# Editing an antibody Fv against a Campylobacter acetyltransferase

The target is the pseudaminic acid biosynthesis N-acetyl transferase of Campylobacter sputorum: MLITFKNYKNLLDYETDELLNLRNQDYIRNSSFDTKIIQKVEHLNWLKNLKNAEYFGVFLDGKIIGGTNYKISENIPIWGVFFDKDINPIVKVVCVYEFLNFVFLHFNKLYSYVKIDNENSIKFTKNFGFYQIYKKQDMITFTLTRNEWQEYKTKKLLKFVDTLKTKTKLDGDIYG

The starting binder is an antibody Fv: VH: QVQLQESGPGLVKPSQTLSLTCSFSGFSLSDIIIGFGWIRQPSGKGLEWLAYIYYNLPDAYNPSLKSRLTISKDTSKNQVSLKITSVTAADTAVYFCARDEILAFDYWGQGTLVTVSS VL: DIQMTQSTSSLSASVGDRVTITCRASQRIFGFLAWYQQKPGKAVKLLIYYGNILHSGVPSRFSGSGSGTDYTLTISSLQQEDFATYFCQQGLSKPFTFGQGTKLEIK

Modelled complex:
């Protein structure tokens, strides 16, 4: 299988339509802190003015299956991710594994914000070694350092990912 | 050796809740990617995936049955359970539990027959 | 939902025959395909995962092939113990659907 990370700035017009169709699904919007439907013109204007952030569509053999991003706040990147709810979670694990490897080439520390009532996102985030550092009202702040990621992936994920990588080709804008 | 065994009520009346338990041995639930699935087979028919549960990943349900299904685990007892609410005759089947370690169900129980009848 | 179709519901063969069972997905599944063997009164047995990887302890006469939407289970020299029902299953997207099964019967 071919997994492609494609920067939002490099998406073809129909790929942007497919991305927004996925991003606007109720279950994805309700997992976000901003639950509004995103209009295409609003998205393109936002993207034109985007600073200190990188956003990627995640494609499986050319079909959109999710998106992942980081936004820099006070010199620390904040990780965001979404996927098609029906895709096998093993595919999601490979995608996140590769993205975190990419992010930690450039940064020493990463945050993630998750709604406190989103049990699935809490479990999924912890699956990559993130740990809670703050909890207030409706939000949990998770963190992970480069060294913690390197140790966690080696101990917990490498055997699993290596099995899938025999069947997986990886390309796109996160690879040099 | 890896072993799984289903247990269930045998007979359930319509509108009641069907409860199933899978007991397992020969491995630990401490592995982050080991999961369990429930699959059913009506007499003379094909296999239908119902749900799966992983140690550290979100639970998943067949969308056609989602509101009626609850999967859970008890790691201290080496058990995984499935509940199906509001049963009808269409829920009459052999029910299997199976382990998922390699993105496929590598070990299955022998199955337990559940009949929904008044 | 991804539909899995096994076009042959029943197949007759003799010991020693080469047997091929086919499975078609309603869309590309990228090798997320497993093959299972079911015999009456016995636990279901995994044969092949990821389309072509032989599960531990499965005899080498079993092999899987295919890509995209079309997948094949082959038994190179049929043995007495291979008379069973064979199911394919896609593992790409929920629900993880099975084919209807192909019953392999003694000729």
């Amino acid at each position: 299988m071919l997994i492609t990370f494609k920067n939002y700035k490099n998406l073809l017009d129909y790929e942007t339509d497919e991305l927004l169709n996925l991003r606007n699904q109720d279950y994805i919007r309700n997992s976000s802190f901003d639950t509004k439907i995103i209009q295409k013109v609003e998205h393109l204007n936002w993207l034109k003015n985007l600073k200190n952030a990188e956003y990627f569509g995640v494609f499986l053999d050319g079909k959109i299956i999710g998106g992942t991003n980081y936004k820099i706040s006070e010199n620390i990147p904040i990780w965001g991710v979404f996927f098609d709810k029906d895709i096998n979670p093993i595919v999601k694990v490979v995608c996140v594994y590769e993205f975190l490897n990419f992010v930690f080439l450039h940064f020493n520390k990463l945050y993630s914000y998750v709604k406190i009532d989103n049990e699935n996102s809490i479990k999924f985030t912890k699956n990559f070694g993130f740990y809670q550092i703050y909890k207030k009202q409706d939000m949990i702040t998770f963190t992970l350092t480069r060294n913690e990621w390197q140790e966690y992936k080696t101990k917990k994920l490498l055997k699993f990912v290596d099995t899938l990588k025999t069947k997986t080709k990886l390309d796109g804008d996160i690879y040099g | 050796q890896v072993q799984l065994q289903e247990s269930g009520p045998g007979l359930v009346k319509p509108s009641q809740t069907l409860s199933l338990t899978c007991s397992f041995s020969g491995f630990s639930l401490s592995d982050i990617i080991i999961g369990f699935g429930w699959i059913r087979q009506p007499s003379g028919k094909g296999l239908e995936w119902l749900a799966y549960i992983y140690y550290n990943l979100p639970d998943a349900y067949n969308p056609s049955l989602k509101s009626r299904l609850t999967i859970s685990k008890d790691t201290s007892k080496n058990q995984v359970s499935l509940k199906i609410t509001s049963v009808t005759a269409a829920d009459t089947a052999v029910y299997f539990c199976a382990r998922d370690e390699i993105l496929a169900f590598d070990y299955w129980g022998q199955g337990t027959l559940v009949t929904v009848s008044s | 939902d991804i539909q899995m179709t096994q076009s042959t519901s029943s197949l007759s063969a003799s010991v020693g025959d080469r047997v091929t069972i086919t499975c078609r997905a309603s869309q590309r599944i990228f090798g997320f395909l497993a093959w299972y063997q079911q015999k009456p009164g016995k636990a279901v047995k995994l044969l092949i995962y990821y389309g072509n990887i032989l599960h531990s302890g499965v005899p080498s006469r079993f092999s899987g092939s295919g890509s995209g939407t079309d997948y094949t289970l082959t038994i190179s020299s049929l043995q007495q113990e291979d008379f069973a029902t064979y199911f394919c299953q896609q593992g790409l997207s929920k629900p993880f659907t099975f084919g209807q099964g192909t019953k392999l019967e003694i000729k």

Binder residues are labelled VH or VL and numbered sequentially along each chain, rather than by an antibody scheme. All structures and binding effects here are computed, and only experiments could confirm them.

The site combines a polar target loop, containing D86 and N88, with hydrophobic helical residues such as P89, I90, F124, F160 and L164. Initially, CDR-L3 hydrogen-bonds to the loop and the VH loops cover much of the helical surface. CDR-L1 lies by target M1, L60 and D61, and CDR-L2 by target L164 and K167. Each trial edits the parent sequence, meaning the best design so far.

## Trial 1: VL R28Y

VL R28, in CDR-L1, forms a salt bridge with target D61. When R28Y is introduced into the parent sequence, predicted binding is greatly weakened. The variant cannot be placed reliably on the target, so its contacts are unknown. Losing the charge pair is a plausible cause, and R28 stays.

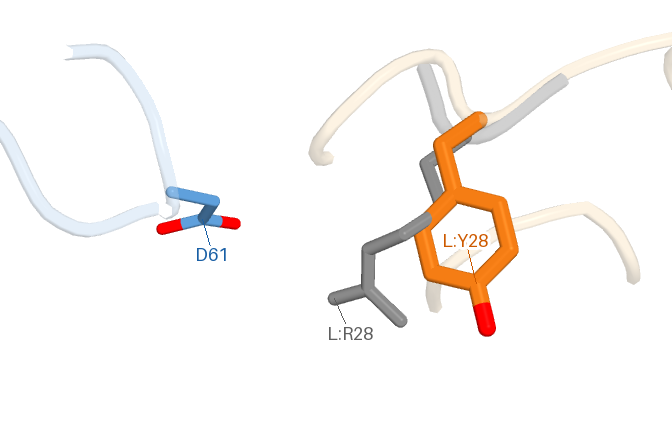
VL R28Y beside target D61, with the old side chain in gray, the new one in orange and target residues in blue. The close-ups each come from a single predicted structure, whose polar contacts are dashed; the discussion ignores those that don't recur across predictions.

## Trial 2: VL S93K

VL S93, in CDR-L3, hydrogen-bonds to the backbone of target D86. According to the structural model, S93K increases binding. The lysine lies along target D86 and I87 and forms a salt bridge with D84. Its reach and charge apparently suit this acidic loop enough to outweigh repulsion from nearby target K63. The edit joins the parent sequence.

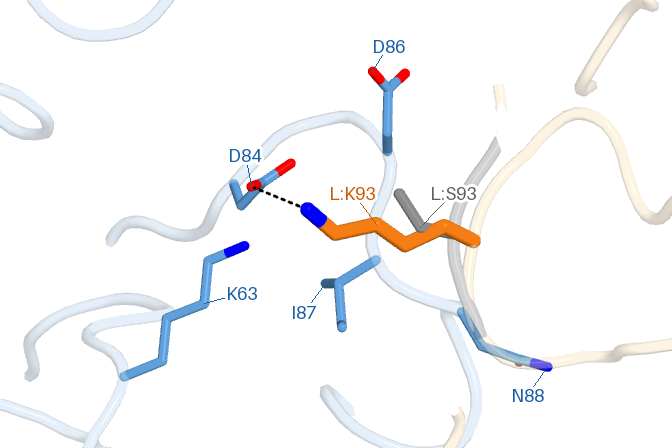
VL S93K with target K63, D84, D86, I87 and N88.

## Trial 3: VH I32N, VH Y54W and VL L92V

VH I32 rests against target N127, Y152 and K156, and VH Y54 against P89 and I90. VL L92 touches target I87 and pairs its backbone with that of N88. With these edits, predicted binding is sharply down.

VH N32 only grazes the target, while VH W54 retains the tyrosine's partners. VL V92 keeps the backbone bond but loses target I87. Reduced packing at VH 32 and VL 92 may be responsible, though the effects cannot be separated. No edit is kept.

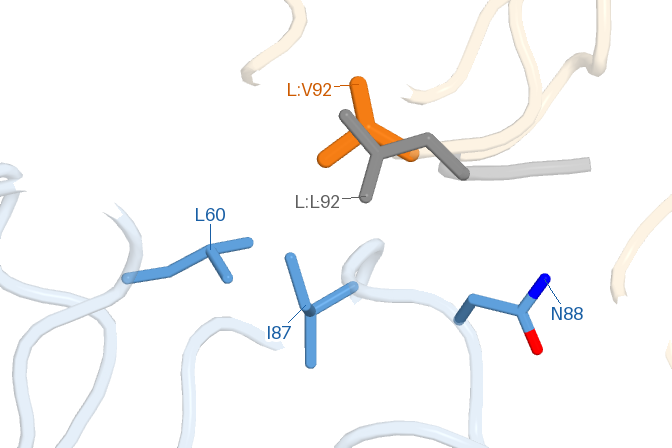
VL L92V with target L60, I87 and N88.

## Trial 4: VH I32Q, VH L57K and VL F96H

VH I32 contacts target N127, Y152 and K156, VH L57 lies on F124 and N127, and VL F96 brushes N88. The binder carrying these edits is predicted to underperform the parent sequence.

VH Q32 has no lasting contact, VH K57 merely skims target E119 and N120, and VL H96 remains marginal. VH I33 and P58 also lose their packing. Polar side chains probably serve poorly where aliphatic ones covered the helices. The parent sequence stands.

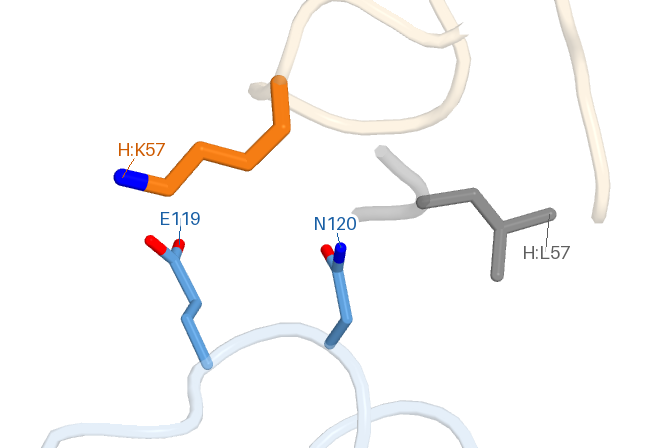
VH L57K near target E119 and N120, with the old binder overlaid on the new pose.

## Trial 5: VL Y50I

VL Y50, in CDR-L2, lies against target L164 and K167. Bearing Y50I, the binder is expected to bind far less strongly. Isoleucine keeps the K167 contact but loses L164, suggesting that a short, branched side chain cannot span the surface the ring covers. Y50 is retained.

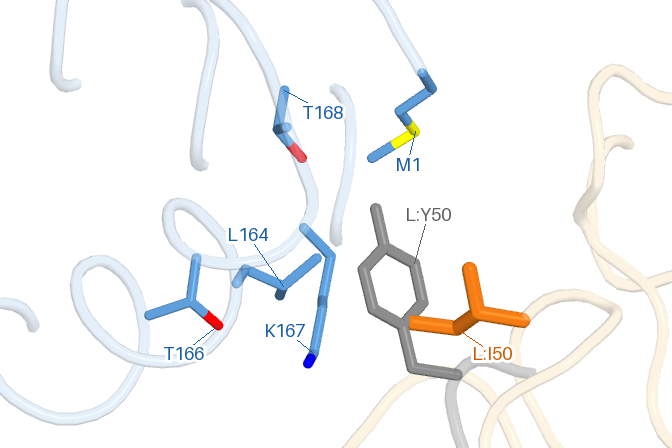
VL Y50I with target M1, L164 and K167.

## Trial 6: VH N56S, VL Y49L and VL Y50D

VH N56 lightly touches target K123, F124 and N127. The framework residue VL Y49 grazes target T163, while VL Y50 covers L164 and K167. Predicted binding places this variant below the parent sequence.

VH S56 remains peripheral and VL L49 makes no stable contact. VL D50 forms a salt bridge with target K167 but, like isoleucine, loses L164. The new charge pair and some added VH packing may not repay the loss of the ring, although the other edits could contribute. All are dropped.

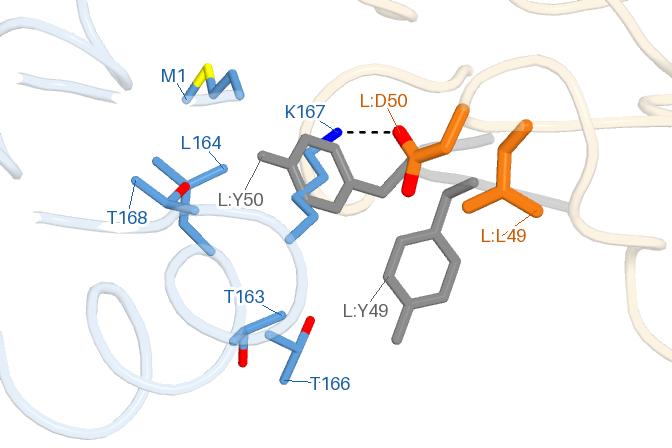
VL Y50D and Y49L with target M1, T163, L164 and K167.

## Trial 7: VH Y54F and VL G91S

VH Y54, in CDR-H2, sits on target P89 and I90, and the backbone of VL G91 hydrogen-bonds to target N88. When both edits enter the parent sequence, predicted binding is greatly improved.

VH F54 keeps its partners and adds target F160, while VL S91 preserves the backbone bond. VH Y52 now meets target P89, and VH Y55 touches N127 and hydrogen-bonds to Y152, although VH I32 and VL F30 lose some packing. Removing the hydroxyl may let the ring settle into the hydrophobic patch, but the serine could also help by stiffening CDR-L3. Both edits are carried forward.

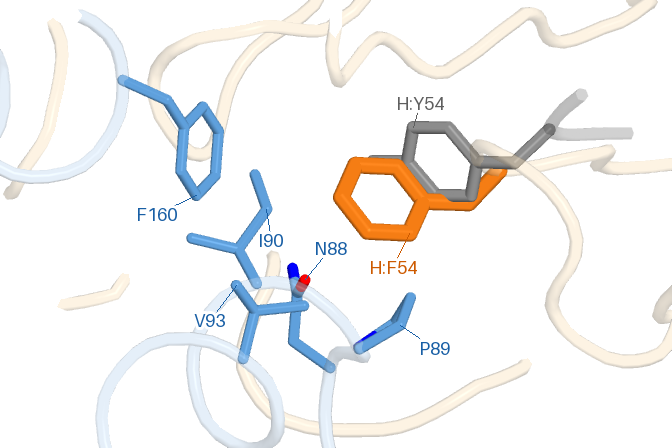
VH Y54F with target P89, I90, V93 and F160.

## Trial 8: VH I33E, VH L103E and VL K93H

VH I33 contacts target L157 and F160, and VH L103, in CDR-H3, contacts I90 and L164. VL K93 pairs with target D84. According to the model, these edits greatly decrease binding.

No reliable bound arrangement emerges. Burying glutamates against hydrophobic surfaces is generally costly, and a mostly neutral histidine is unlikely to replace the lysine's salt bridge. Any of these could matter, and the edits are discarded.

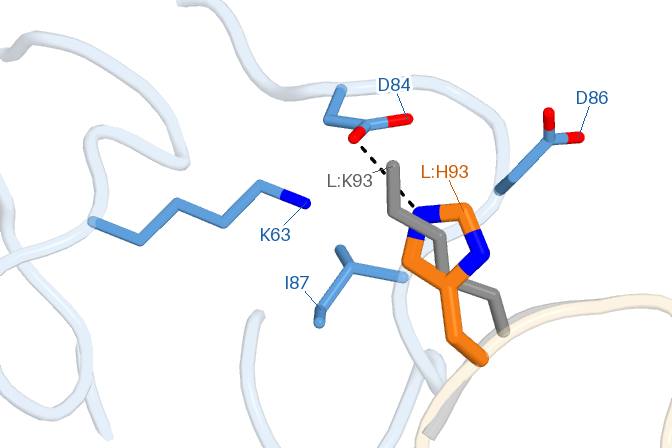
VL K93H with target K63, D84, D86 and I87.

## Trial 9: VH D31N and VH N56T

VH D31, in CDR-H1, forms a salt bridge with target K156, while VH N56 skims K123 and N127. With this pair on the binder, computed binding is down against the parent sequence.

VH T56 gains a hydrogen bond to target N127, but VH N31 disengages and VL F30 loses target K63. The losses may outweigh the new bond, though the contacts do not establish which edit is responsible. The pair is set aside.

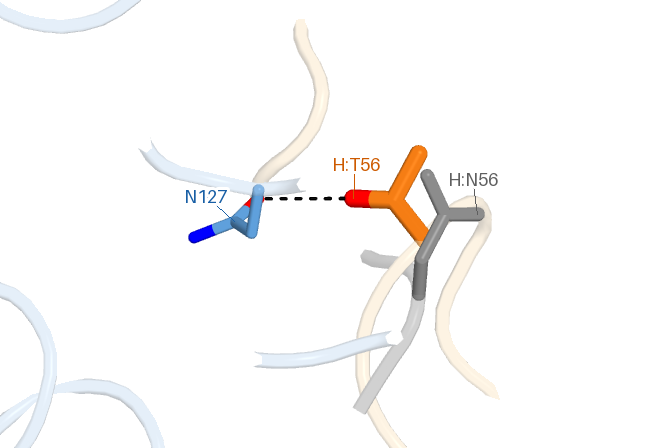
VH N56T with target N127.

## Trial 10: VH I33L and VL K93P

VH I33 sits against target L157 and F160. VL K93 runs along target D86 and I87 to pair with D84. Bearing these edits, the binder is predicted to bind much less strongly.

Its position on the target is uncertain. Proline removes the charge and may distort the hydrogen-bonded backbone of CDR-L3, but leucine's different branching could also matter. Neither edit is kept.

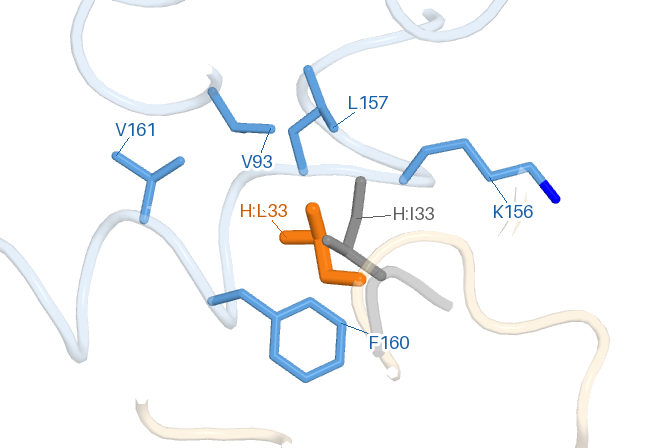
VH I33L with target V93, K156, L157, F160 and V161.

## Trial 11: VH D31N, VL F30L and VL K94S

VH D31 pairs with target K156, and VL F30 touches D61 and K63. VL K94 hydrogen-bonds to the backbones of target K85 and D86, but lies near the like charge of target K92. The prediction places this combination above the parent sequence.

VL S94 keeps the backbone pairing with target D86, adds a hydrogen bond to that residue and removes the repulsion. VL L30 rests on target L60 and D61, while VH N31 only brushes K156. Since D31N also appears in the weaker variant of trial 9, the VL edits seem the likelier source of the gain. All three join the parent sequence.

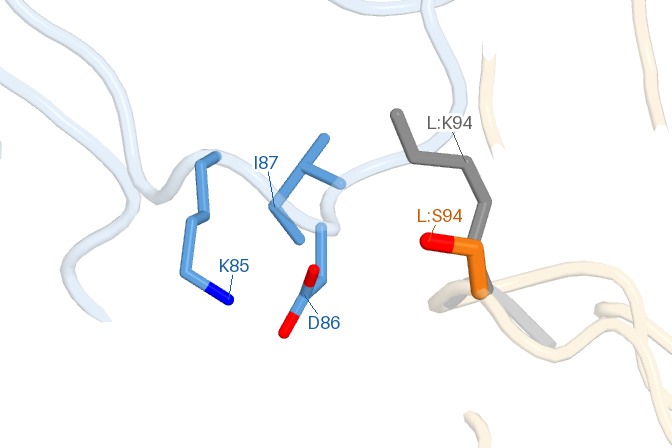
VL K94S with target K85, D86 and I87.

## Trial 12: VH S28L

VH S28, in CDR-H1, has no persistent target contact. When S28L is introduced, predicted binding is essentially unchanged. Leucine finds no partner either, presumably because the position lies outside the interface. S28 stays.

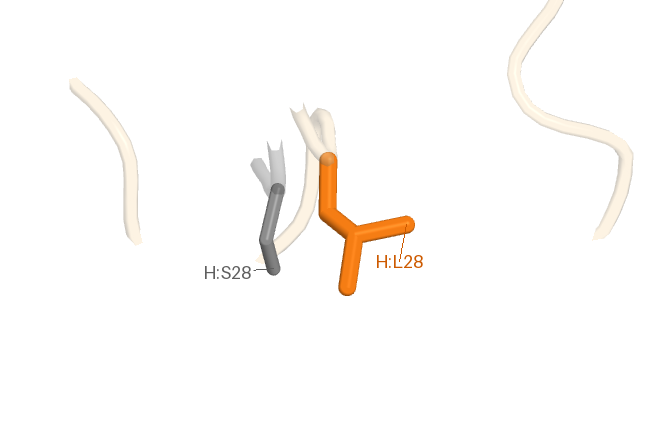
VH S28L, with no target residue near enough to draw.

## Trial 13: VH L103F

VH L103 now contacts target N88 and I90. According to the model, L103F leaves binding about the same. The ring keeps both partners and also reaches target M1, V91 and L164. The contacts do not explain why this brings no gain, and L103 is retained.

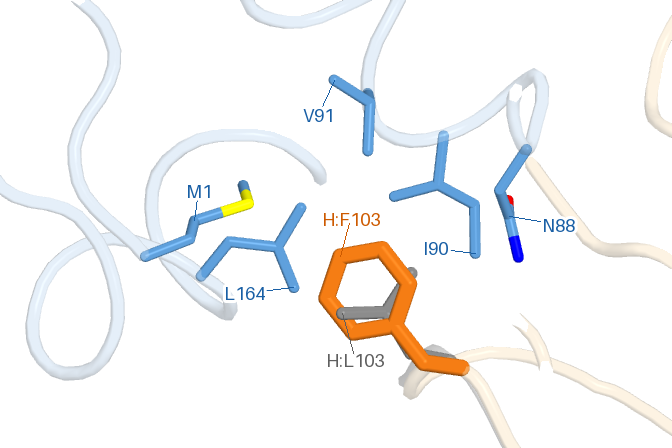
VH L103F with target M1, N88, I90, V91 and L164.

## Trial 14: VH Y55I

VH Y55 leans on target N127 and hydrogen-bonds to Y152. With Y55I on the binder, modelled binding is down. Isoleucine holds neither contact, and neighbouring VH F54 loses target V93 and F160, despite new packing by VH I32 and I33. The tyrosine probably both grips the target and helps position CDR-H2, and it stays.

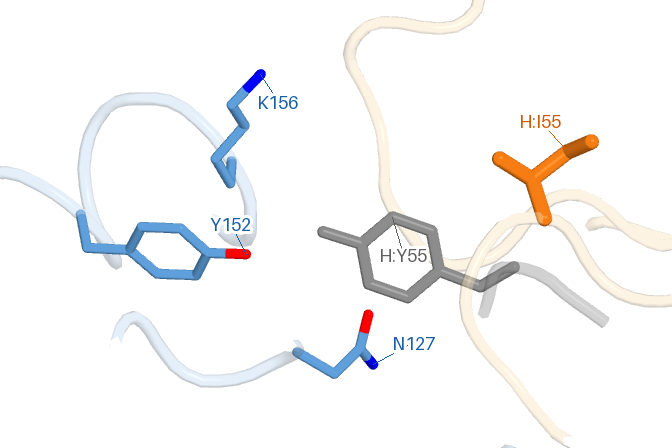
VH Y55I with target N127, Y152 and K156.

## Trial 15: VH F54Y, VL S91A and VL L92H

VH F54 nestles among target P89, I90, V93 and F160, while VL S91 and L92 bond through their backbones to target N88. The binder carrying these edits is predicted to fall far short of the parent sequence.

There is no dependable pose to interpret. Returning a hydroxyl to the hydrophobic patch could be costly, consistent with trial 7, but a disturbed CDR-L3 is also plausible. No edit is kept.

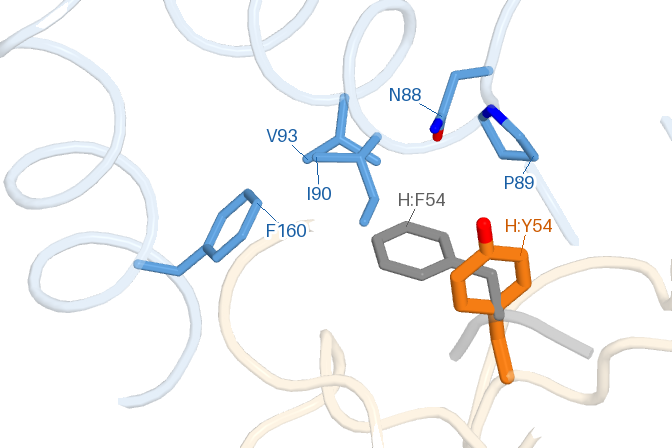
VH F54Y with target P89, I90, V93 and F160.

## The final design and what the target favors

The best design comes from trial 11 and is predicted to bind far better than the start, with a confidently modelled interface. It carries VH D31N and Y54F, together with VL F30L, G91S, S93K and K94S.

Its sequence is: VH: QVQLQESGPGLVKPSQTLSLTCSFSGFSLSNIIIGFGWIRQPSGKGLEWLAYIFYNLPDAYNPSLKSRLTISKDTSKNQVSLKITSVTAADTAVYFCARDEILAFDYWGQGTLVTVSS VL: DIQMTQSTSSLSASVGDRVTITCRASQRILGFLAWYQQKPGKAVKLLIYYGNILHSGVPSRFSGSGSGTDYTLTISSLQQEDFATYFCQQSLKSPFTFGQGTKLEIK

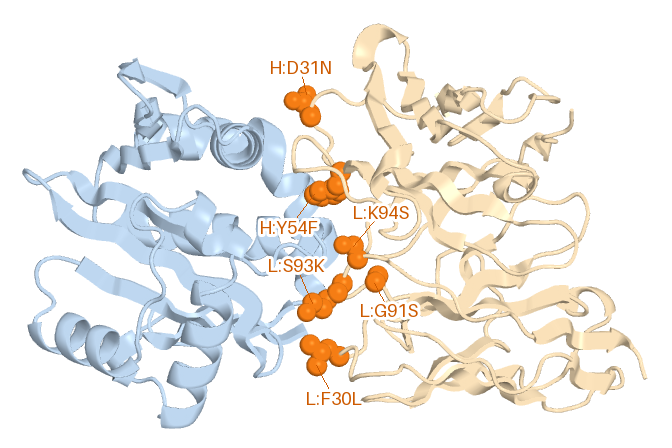
The final complex, with the target in pale blue, the binder in pale orange and side chains that differ from the start as orange spheres.

The predictions favor hydrophobic VH side chains over the target's helices. VH F54 covers target P89, I90, V93 and F160, supported by VH I33, L57 and L103, while VH Y55 reaches target N127 and Y152. Phenylalanine is tolerated at VH 103 without benefit.

Along the target's acidic loop, they favor backbone hydrogen bonds from VL 91, 92 and 94. They also favor a long, positive side chain at VL 93 for target D84 and, less certainly, a small polar one at VL 94 for target D86. Elsewhere, they support keeping the aromatic VL Y50 and the positive VL R28, although the latter's salt bridge is not seen in the final model.

The predictions argue against replacing the tyrosines at VL 50 or VH 55 with isoleucine. From combined edits only, they also caution against polar or charged residues at VH 32, 33, 57 and 103, and against histidine or proline at VL 93.